The target was a SirA family protein: MQAGTTGAGEPQSPGNFQAPGNPQAPANPQAPGNPDGPVALVVDAEGLVCPWPVLKARKALNTLAAGAVIEVIATDPASYIDIPAFCDTGGHVLLDQRRDGPRFVYRVRKGAGD

The starting antibody Fv, with VH and VL each numbered sequentially: VH: QVQLQESGPGLVKPSETLSLTCTVSGFSISLYLWHWVRQAPGKGLEWLGVISHGIYEYYNTPFTSRLTISVDTSKNQFSLKLSSVTAADTAVYYCARLYYFAFDHWGQGTLVTVSS VL: EIVLTQSPDFQSVTPKEKVTITCRASQSVIDFLHWYQQKPDQSPKLLIKHASTLESGIPSRFSGSGSGTDFTLTINSLEAEDAATYYCQQQFSRPTTFGQGTKLEIK

Predicted structure:
């Protein structure tokens, strides 16, 4: 569980982490979404093992419109392989994938489907 | 295309160590989840373990004391060592890639017989 | 660990018939259930992934359905080359496990 801000009735806040990232190839005129921009939802998968980080990410994206960004926080090393595969298979865009101490942090933008 | 090929001795004496290597072509060994699965003659499939280079490894419970899976990135290979073998370890051994929770590529398999 | 129980263990079938194989999981695997075909002296081949998604290159006579604990592999209009052993496999919980297999033979 990520430490978060206090809130009314539920201890959850939208994530707004920022980190630089620019994997853009010169031949692609589309700019990827900003991996440091606002996120619609922070998905806490700390302490959970495969397949739970993917399941929670999938569930979160199912509640959001195309183009929305989630941040997934996990500790299971399998997530480093599973989250990219989930994005590839599901038509989502992996905006950021990094290790932050004992945590793995992902930013995923929900795809339009096709 | 991803291709996997098992290699190693086909005959191993009881109490010795079974050693197999899976050579991977078409993809970097560093990127995916690599598994060993075996099948005793006339029997079903039995999962042995998994490795992801530099990330983690996990062995099926009956094998935790005897099984080691390792990666050689310079050769794009991963390997299995199973110590203290008995006749019960006679099987066809497969290497396989796990991608998004399914085994989408398998080696051809190699029979290892444990016999004196 | 999650036990997968297939039914039937064995079935003698006639070409062009519809064949149904079931797999029951001892607890929910959601849709992390996959089907493999293994012909004699060959390695397993992925047929259906995530309960119902047909793997590229697999004939459309194969289909899968189900979620949770009860899953079905269907072969519409069986062909002679479909004689094989079929396995379900779950990747929901470690250790990954396989069903005991269903052997199809041609009459």
């Amino acid at each position: 569980m990520q430490a978060g801000t206090t809130g009314a009735g539920e201890p959850q806040s939208p994530g707004n982490f920022q980190a630089p990232g620019n994997p853009q190839a010169p031949a692609n005129p589309q700019a990827p979404g900003n991996p440091d921009g606002p996120v619609a939802l922070v998905v806490d998968a700390e302490g959970l093992v495969c397949p739970w980080p993917v399941l929670k990410a999938r569930k979160a994206l199912n509640t959001l419109a195309a183009g929305a960004v989630i941040e997934v926080i996990a500790t299971d090393p399998a997530s480093y392989i599973d989250i990219p595969a989930f994005c590839d298979t599901g038509g989502h865009v992996l905006l950021d994938q990094r290790r932050d101490g004992p945590r793995f942090v992902y930013r995923v933008r929900k795809g339009a489907g096709d | 295309q991803v291709q996997l090929q098992e290699s190693g001795p086909g005959l191993v004496k009881p109490s010795e160590t079974l050693s197999l290597t899976c050579t991977v072509s078409g993809f970097s060994i560093s990127l995916y989840l690599w598994h060993w699965v075996r099948q005793a003659p006339g029997k079903g499939l039995e999962w042995l373990g998994v490795i992801s280079h530099g990330i983690y490894e996990y062995y099926n419970t009956p094998f935790t004391s005897r099984l080691t899976i390792s990666v050689d990135t310079s050769k794009n290979q991963f390997s299995l060592k199973l110590s203290s073998v008995t006749a019960a370890d006679t099987a066809v051994y497969y290497c396989a890639r796990l991608y998004y929770f399914a085994f989408d590529h398998w080696g051809q398999g190699t029979l290892v017989t444990v016999s004196s | 660990e999650i036990v997968l129980t297939q039914s039937p263990d064995f079935q003698s079938v006639t070409p062009k018939e519809k064949v149904t194989i079931t797999c029951r999981a001892s607890q929910s695997v959601i849709d992390f259930l996959h089907w493999y075909q293994q012909k004699p002296d060959q390695s397993p081949k992925l047929l259906i992934k995530h309960a119902s998604t047909l793997e590229s290159g697999i004939p459309s006579r194969f289909s899968g359905s189900g979620s949770g604990t009860d899953f079905t592999l269907t072969i519409n209009s069986l062909e002679a080359e479909d004689a094989a052993t079929y396995y379900c496999q779950q990747q929901f919980s470690r250790p990954t496990t396989f069903g005991q297999g269903t052997k199809l033979e041609i009459k």

All structures and binding effects described here came from computation, not measurement.

## Candidate 1

The bottom line on VH Tyr100Phe/VL Asp31Tyr was poorer predicted binding than the parent, the best design so far. VH Tyr100 had rested against target Ala85, Phe86 and Thr89, while VL Asp31 formed a salt bridge with target Arg58. The candidate could not be placed reliably; losing the hydroxyl, the charge or both may have hurt.

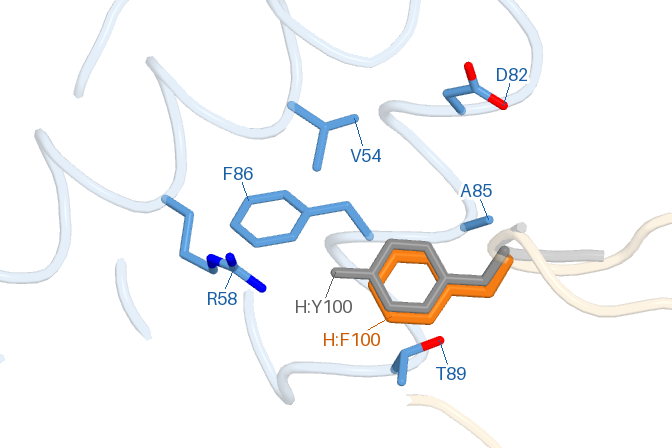
VH Tyr100Phe overlaid on the parent's pose (old side chain gray, new orange), with target Ala85, Phe86 and Thr89 in blue. These views use one predicted model apiece and draw its polar contacts as dashes; the text follows the consensus of the predictions, so the two can differ.

## Candidate 2

For VH Phe101Leu, the predicted binding outlook was strongly negative. The ring had packed against target Cys50, Pro51, Val54 and Asp82. No dependable pose emerged, but leucine, although hydrophobic, probably could not replace that broad, flat surface.

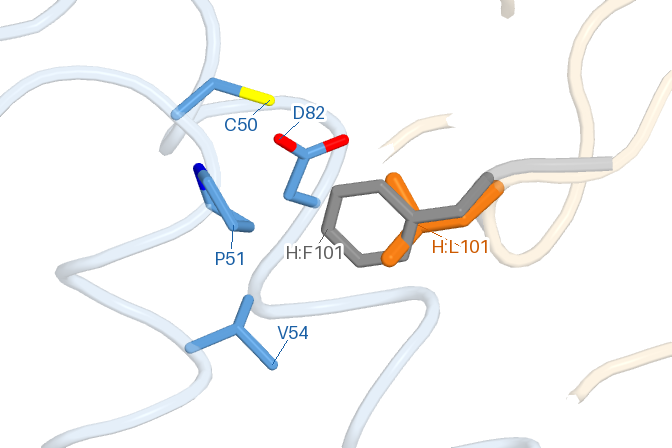
VH Phe101Leu on the parent's pose, with target Cys50, Pro51, Val54 and Asp82.

## Candidate 3

VL Asp31Glu/Arg94Glu was expected to bind more weakly than the parent. VL Asp31 had paired with target Arg58, and VL Arg94 had grazed target Val49 and Asp76. The new contacts were uncertain. The first change preserved charge, whereas the second reversed it near an aspartate, making repulsion a plausible cause.

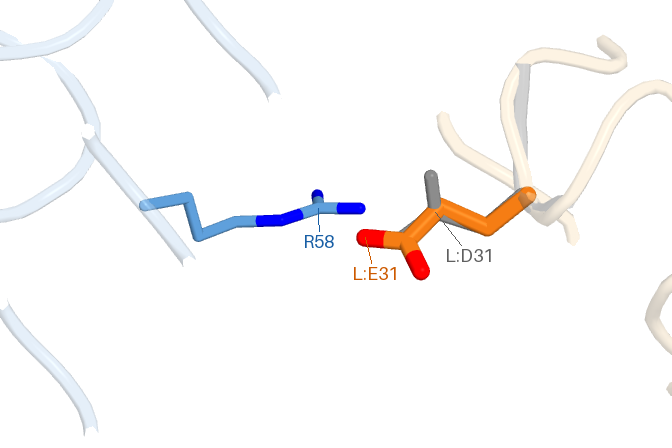
VL Asp31Glu on the parent's pose, beside target Arg58.

## Candidate 4

With the parent as baseline, VH Leu31Phe/Tyr32Leu sharply lowered predicted affinity. Both original CDR-H1 residues had only brushed target Ile81, and the candidate's placement was unresolved. Such light contacts did not explain so large a loss.

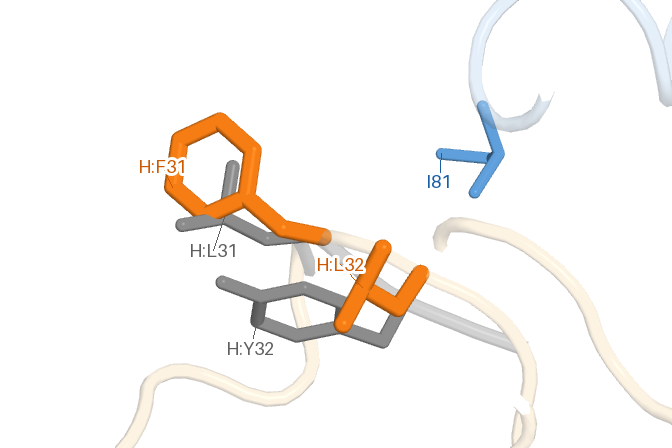
VH Leu31Phe/Tyr32Leu on the parent's pose, with target Ile81.

## Candidate 5

For VH Phe101Leu/VL Arg94Gly, predicted binding pointed steeply downward. The changes removed the ring beside target Pro51 and Val54 and the positive charge near target Asp76, and no trustworthy pose resulted. Judging from candidate 2, the leucine alone could have accounted for a large loss.

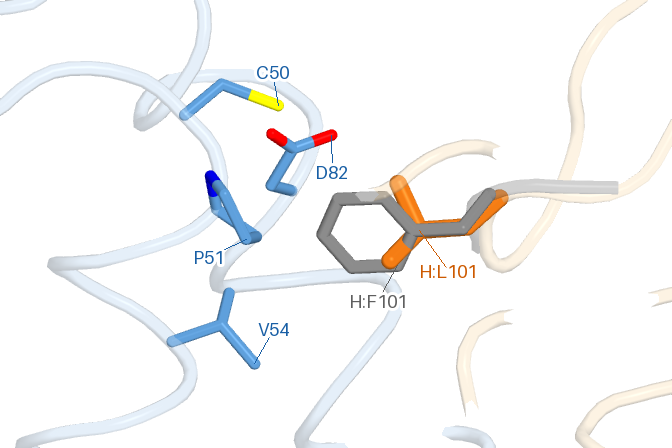
VH Phe101Leu superimposed on the parent, with target Cys50, Pro51, Val54 and Asp82.

## Candidate 6

When the binder carried VL Phe92Leu, its computed affinity fell. This CDR-L3 phenylalanine had lain against target Pro51 and Trp52. Leucine's contacts could not be assigned, but proline and tryptophan both pack well with aromatic faces, which suggested that the ring mattered.

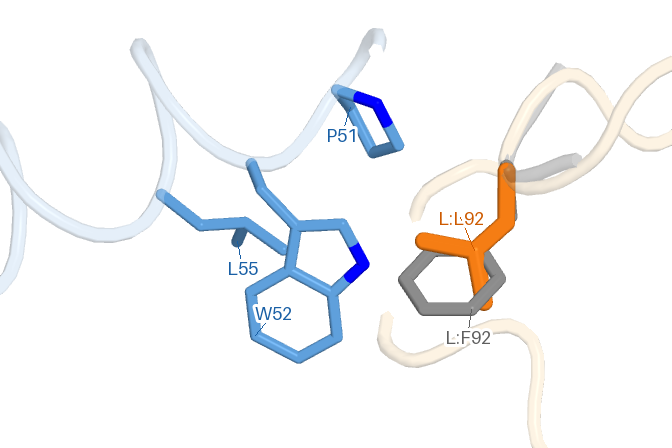
VL Phe92Leu on the parent's pose, with target Pro51, Trp52 and Leu55.

## Candidate 7

The verdict on VH Tyr99Met/Phe101Trp was much poorer predicted binding. VH Tyr99 had contacted target Ala85 and hydrogen-bonded to target Asp88, a bond methionine cannot donate. Tryptophan may also have crowded the space VH Phe101 occupied by target Pro51 and Val54. The modelled pose was too uncertain to confirm either explanation.

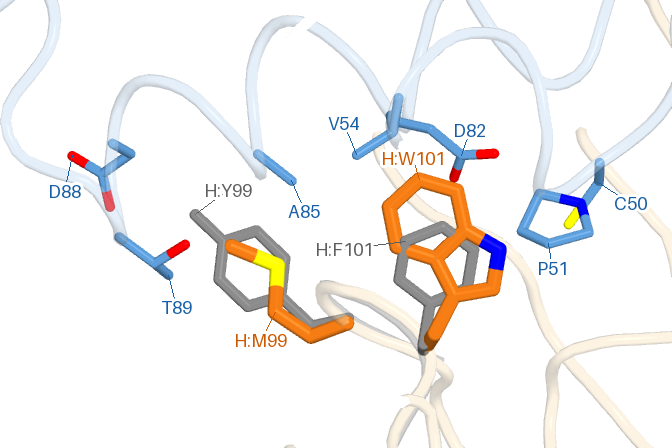
VH Tyr99Met/Phe101Trp with target Pro51, Val54, Ala85 and Asp88.

## Candidate 8

For VH Leu31Lys/Phe101Tyr, the modelled binding outlook was strongly negative. Lysine added charge where leucine had skimmed target Ile81, and tyrosine added a hydroxyl to the ring lying against target Cys50, Pro51, Val54 and Asp82. Burying either polar group could have been costly, though the new arrangement remained unclear.

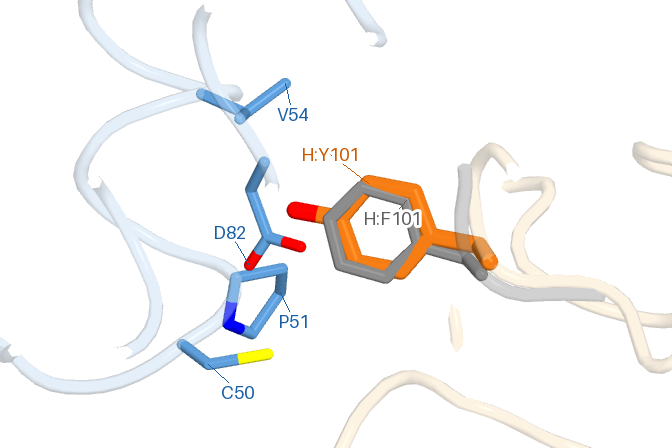
VH Phe101Tyr on the parent's pose, with target Cys50, Pro51, Val54 and Asp82.

## Candidate 9

VH Tyr32Asn/VL Asp31Glu was expected to bind more tightly, and it became the parent. VH Asn32 grazed target Ile81 as tyrosine had, and the longer VL Glu31 kept the salt bridge to target Arg58. The binder shifted, and VL Ile30 lost its packing against target Leu55. The gain may have reflected better seating, but neither change could be credited alone.

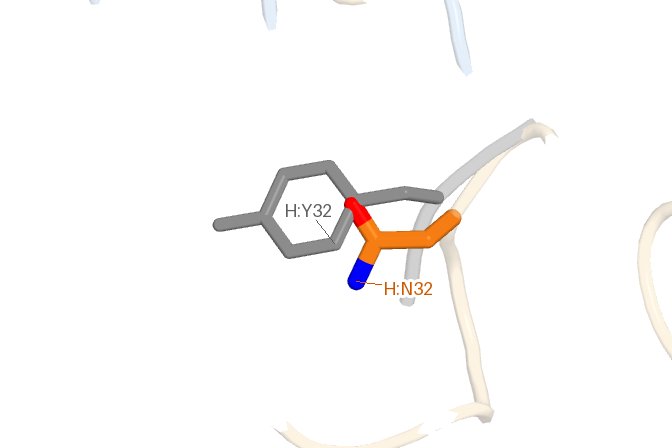
VH Tyr32Asn, with the old binder laid onto the new pose and no target residue near enough to draw.

## Candidate 10

Relative to the new parent, VH Tyr99Phe/Tyr100His greatly lowered predicted affinity. Phenylalanine lacked the hydroxyl for bonding to target Asp88. Histidine, smaller and more polar than tyrosine, was probably a poorer cover for target Val54, Ala85, Phe86 and Thr89. No reliable pose was available to check this.

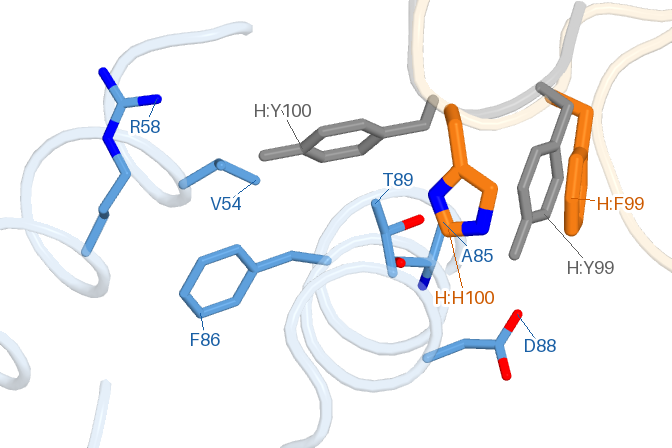
VH Tyr99Phe/Tyr100His on the parent's pose, with target Val54, Ala85, Phe86, Asp88 and Thr89.

## Candidate 11

With VH Ser52Asp/Phe101Tyr, computed binding moved sharply downward. Aspartate put a charge where serine had lightly touched hydrophobic target Ile81, while tyrosine again added a hydroxyl to the ring by target Pro51 and Val54. The geometry was uncertain, and although both candidates with VH Tyr101 fared badly, each carried another change.

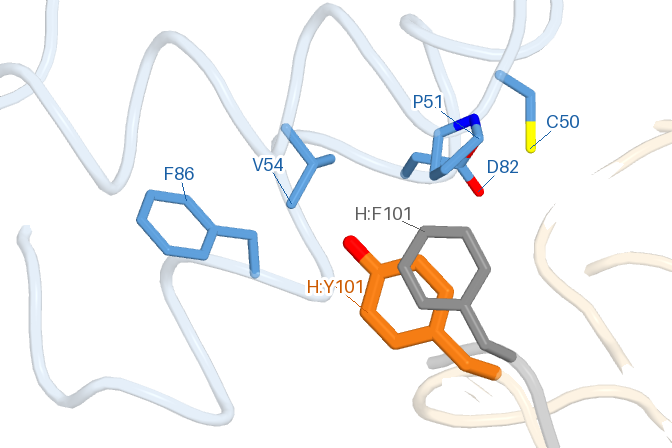
VH Phe101Tyr superimposed on the parent, with target Pro51, Val54, Asp82 and Phe86.

## Candidate 12

Once the binder carried VH Tyr100Phe/VL Arg94Gln, its predicted affinity dropped steeply. In this parent, VL Arg94 formed a salt bridge with target Asp76, which neutral glutamine could not retain. The ring over target Val54, Ala85, Phe86 and Thr89 also lost its hydroxyl. Either could have contributed; the new contacts were unresolved.

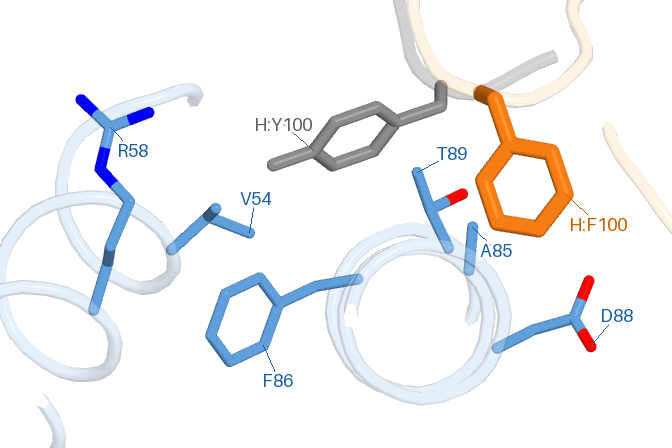
VH Tyr100Phe on the parent's pose, with target Val54, Ala85, Phe86 and Thr89.

## Candidate 13

The bottom line on VH Phe101Arg was far poorer predicted binding. Arginine might in principle have paired with target Asp82, but no convincing pose appeared. A flexible, charged side chain presumably suited target Cys50, Pro51 and Val54 much less than the phenyl ring had.

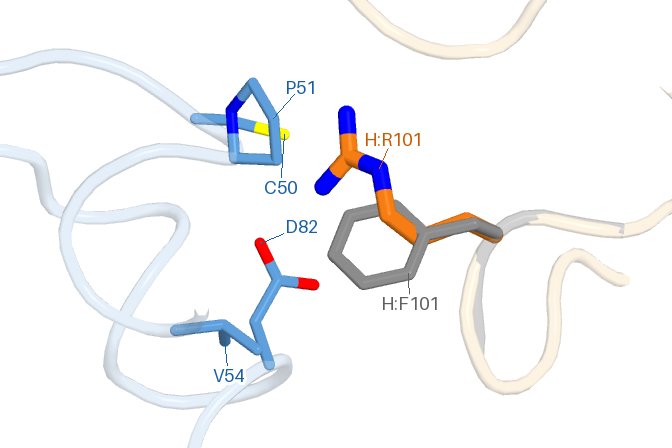
VH Phe101Arg on the parent's pose, with target Cys50, Pro51, Val54 and Asp82.

## Candidate 14

For VH Leu31Gly/Leu33Ala, the predicted binding outlook was positive, and both changes were carried forward. The leucines had packed against target Ile81, which their replacements scarcely reached. The binder resettled, bringing VH Ser52 and Tyr56 against target Ile81 and VH Tyr99 against target Asp88. Trimming CDR-H1 apparently let the neighboring loops sit closer.

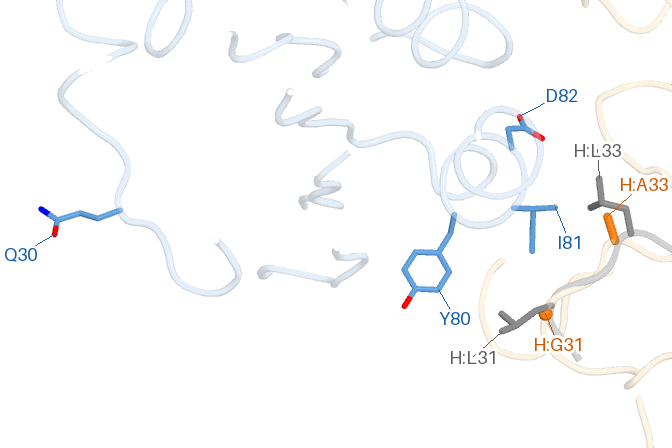
VH Leu31Gly/Leu33Ala with target Tyr80, Ile81 and Asp82.

## Candidate 15

VH Ser52Ala was expected to bind more tightly than the parent, which it replaced. Alanine packed against target Ile81 just as serine had. Removing a hydroxyl beside this hydrophobic side chain probably reduced the cost of shedding water on binding.

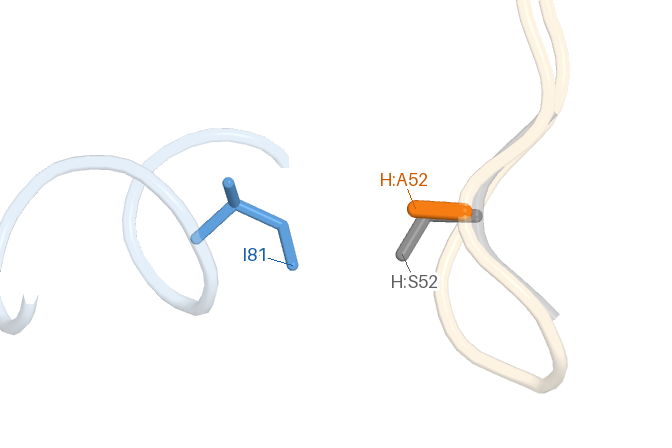
VH Ser52Ala beside target Ile81.

## Candidate 16

VH Tyr58Ser left predicted affinity near the parent's baseline and was not kept. Tyrosine had brushed target Asp76 and Pro77, whereas serine made no lasting contact. The pose moved and VH Tyr56 lost its packing against target Ile81, apparently at little net cost.

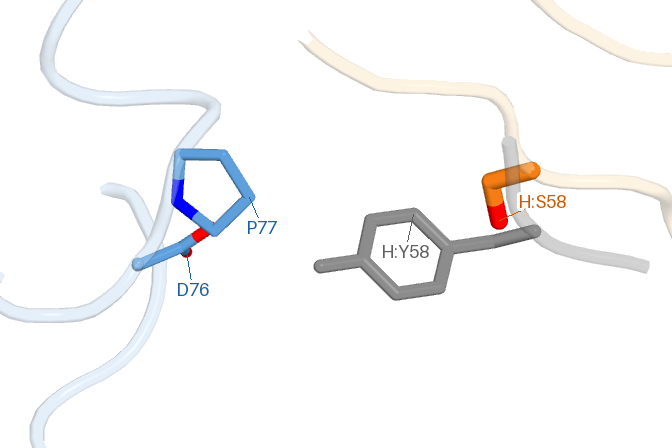
VH Tyr58Ser with target Asp76 and Pro77.

## Candidate 17

For VH Tyr56Val/Tyr100Phe, the direction of predicted binding was downward. Valine still met target Pro77 and Ala78 but no longer reached Ile81. VH Phe100 kept tyrosine's packing partners, and the shifted pose brought VH Tyr99 against target Thr89. Candidate 16 had tolerated losing the same Ile81 contact, so valine's smaller surface or the missing VH Tyr100 hydroxyl may have mattered more.

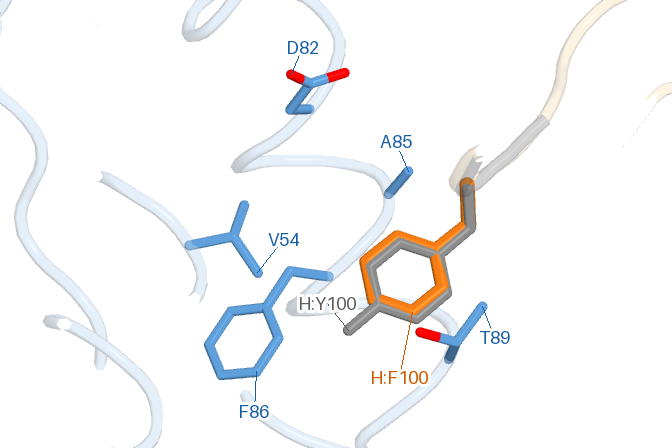
VH Tyr100Phe with target Val54, Ala85, Phe86 and Thr89.

## Candidate 18

When the binder carried VH Tyr100Pro/VL Phe32Trp, its modelled affinity fell. Proline retained only target Thr89, giving up Val54, Ala85 and Phe86, while tryptophan added target Val54 to Pro51 and Leu55. As the binder shifted, VH Phe101 traded target Cys50 and Pro51 for Phe86, and VL Ile30 came off target Trp52. The lost packing probably outweighed the gains.

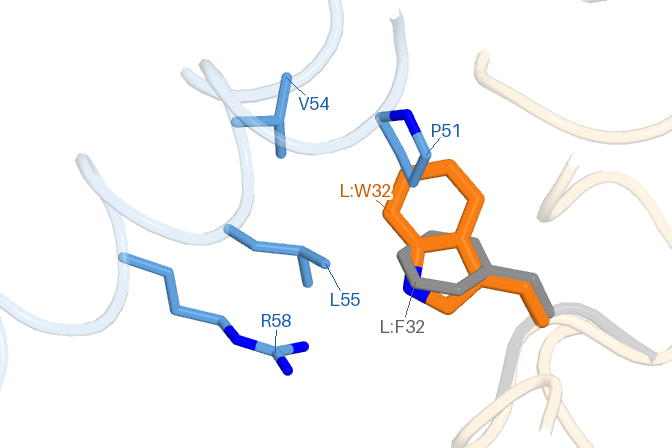
VL Phe32Trp, with the old binder laid onto the new pose, near target Pro51, Val54 and Leu55.

## The resulting design and the target's preferences

Candidate 15 was the best overall: VH: QVQLQESGPGLVKPSETLSLTCTVSGFSISGNAWHWVRQAPGKGLEWLGVIAHGIYEYYNTPFTSRLTISVDTSKNQFSLKLSSVTAADTAVYYCARLYYFAFDHWGQGTLVTVSS VL: EIVLTQSPDFQSVTPKEKVTITCRASQSVIEFLHWYQQKPDQSPKLLIKHASTLESGIPSRFSGSGSGTDFTLTINSLEAEDAATYYCQQQFSRPTTFGQGTKLEIK

It carried VH Leu31Gly/Tyr32Asn/Leu33Ala/Ser52Ala and VL Asp31Glu. It was predicted to bind far better than the starting Fv, through a confidently modelled interface.

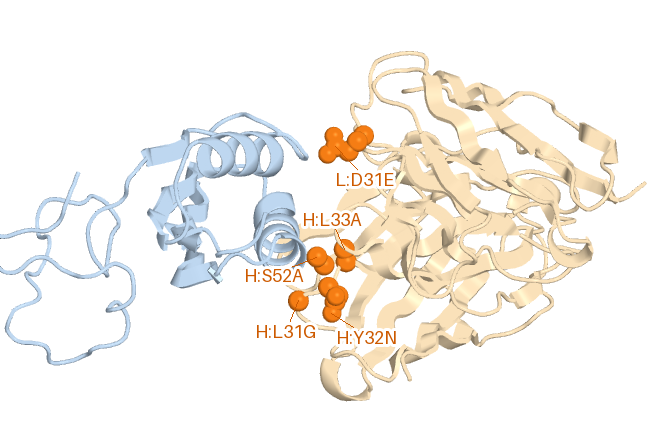
The final complex, with the target pale blue, the binder pale orange and side chains differing from the start as orange spheres.

The predictions favored aromatic cover for the target's hydrophobic surface. In CDR-H3, that meant VH Phe101 against target Cys50, Pro51, Val54 and Asp82, and VH Tyr100 over target Val54, Ala85, Phe86 and Thr89. VL Phe32 and Phe92, joined by VL Ile30, covered target Pro51, Trp52 and Leu55. The polar anchors were an acid at VL 31 for target Arg58, VH Tyr99 for target Asp88, and the VH Gly54 backbone for target Arg99.

Around target Ile81, the predictions favored smaller residues at VH 31 to 33, taken together, and alanine at VH 52, leaving VH Ile55 and Tyr56 to pack against target Pro77 and Ile81. They disfavored replacing VH Phe101 or removing the VL Phe92 ring. On the weaker evidence of paired changes, they also argued against altering VH Tyr56, Tyr99 or Tyr100, or giving up the charges at VL 31 and 94.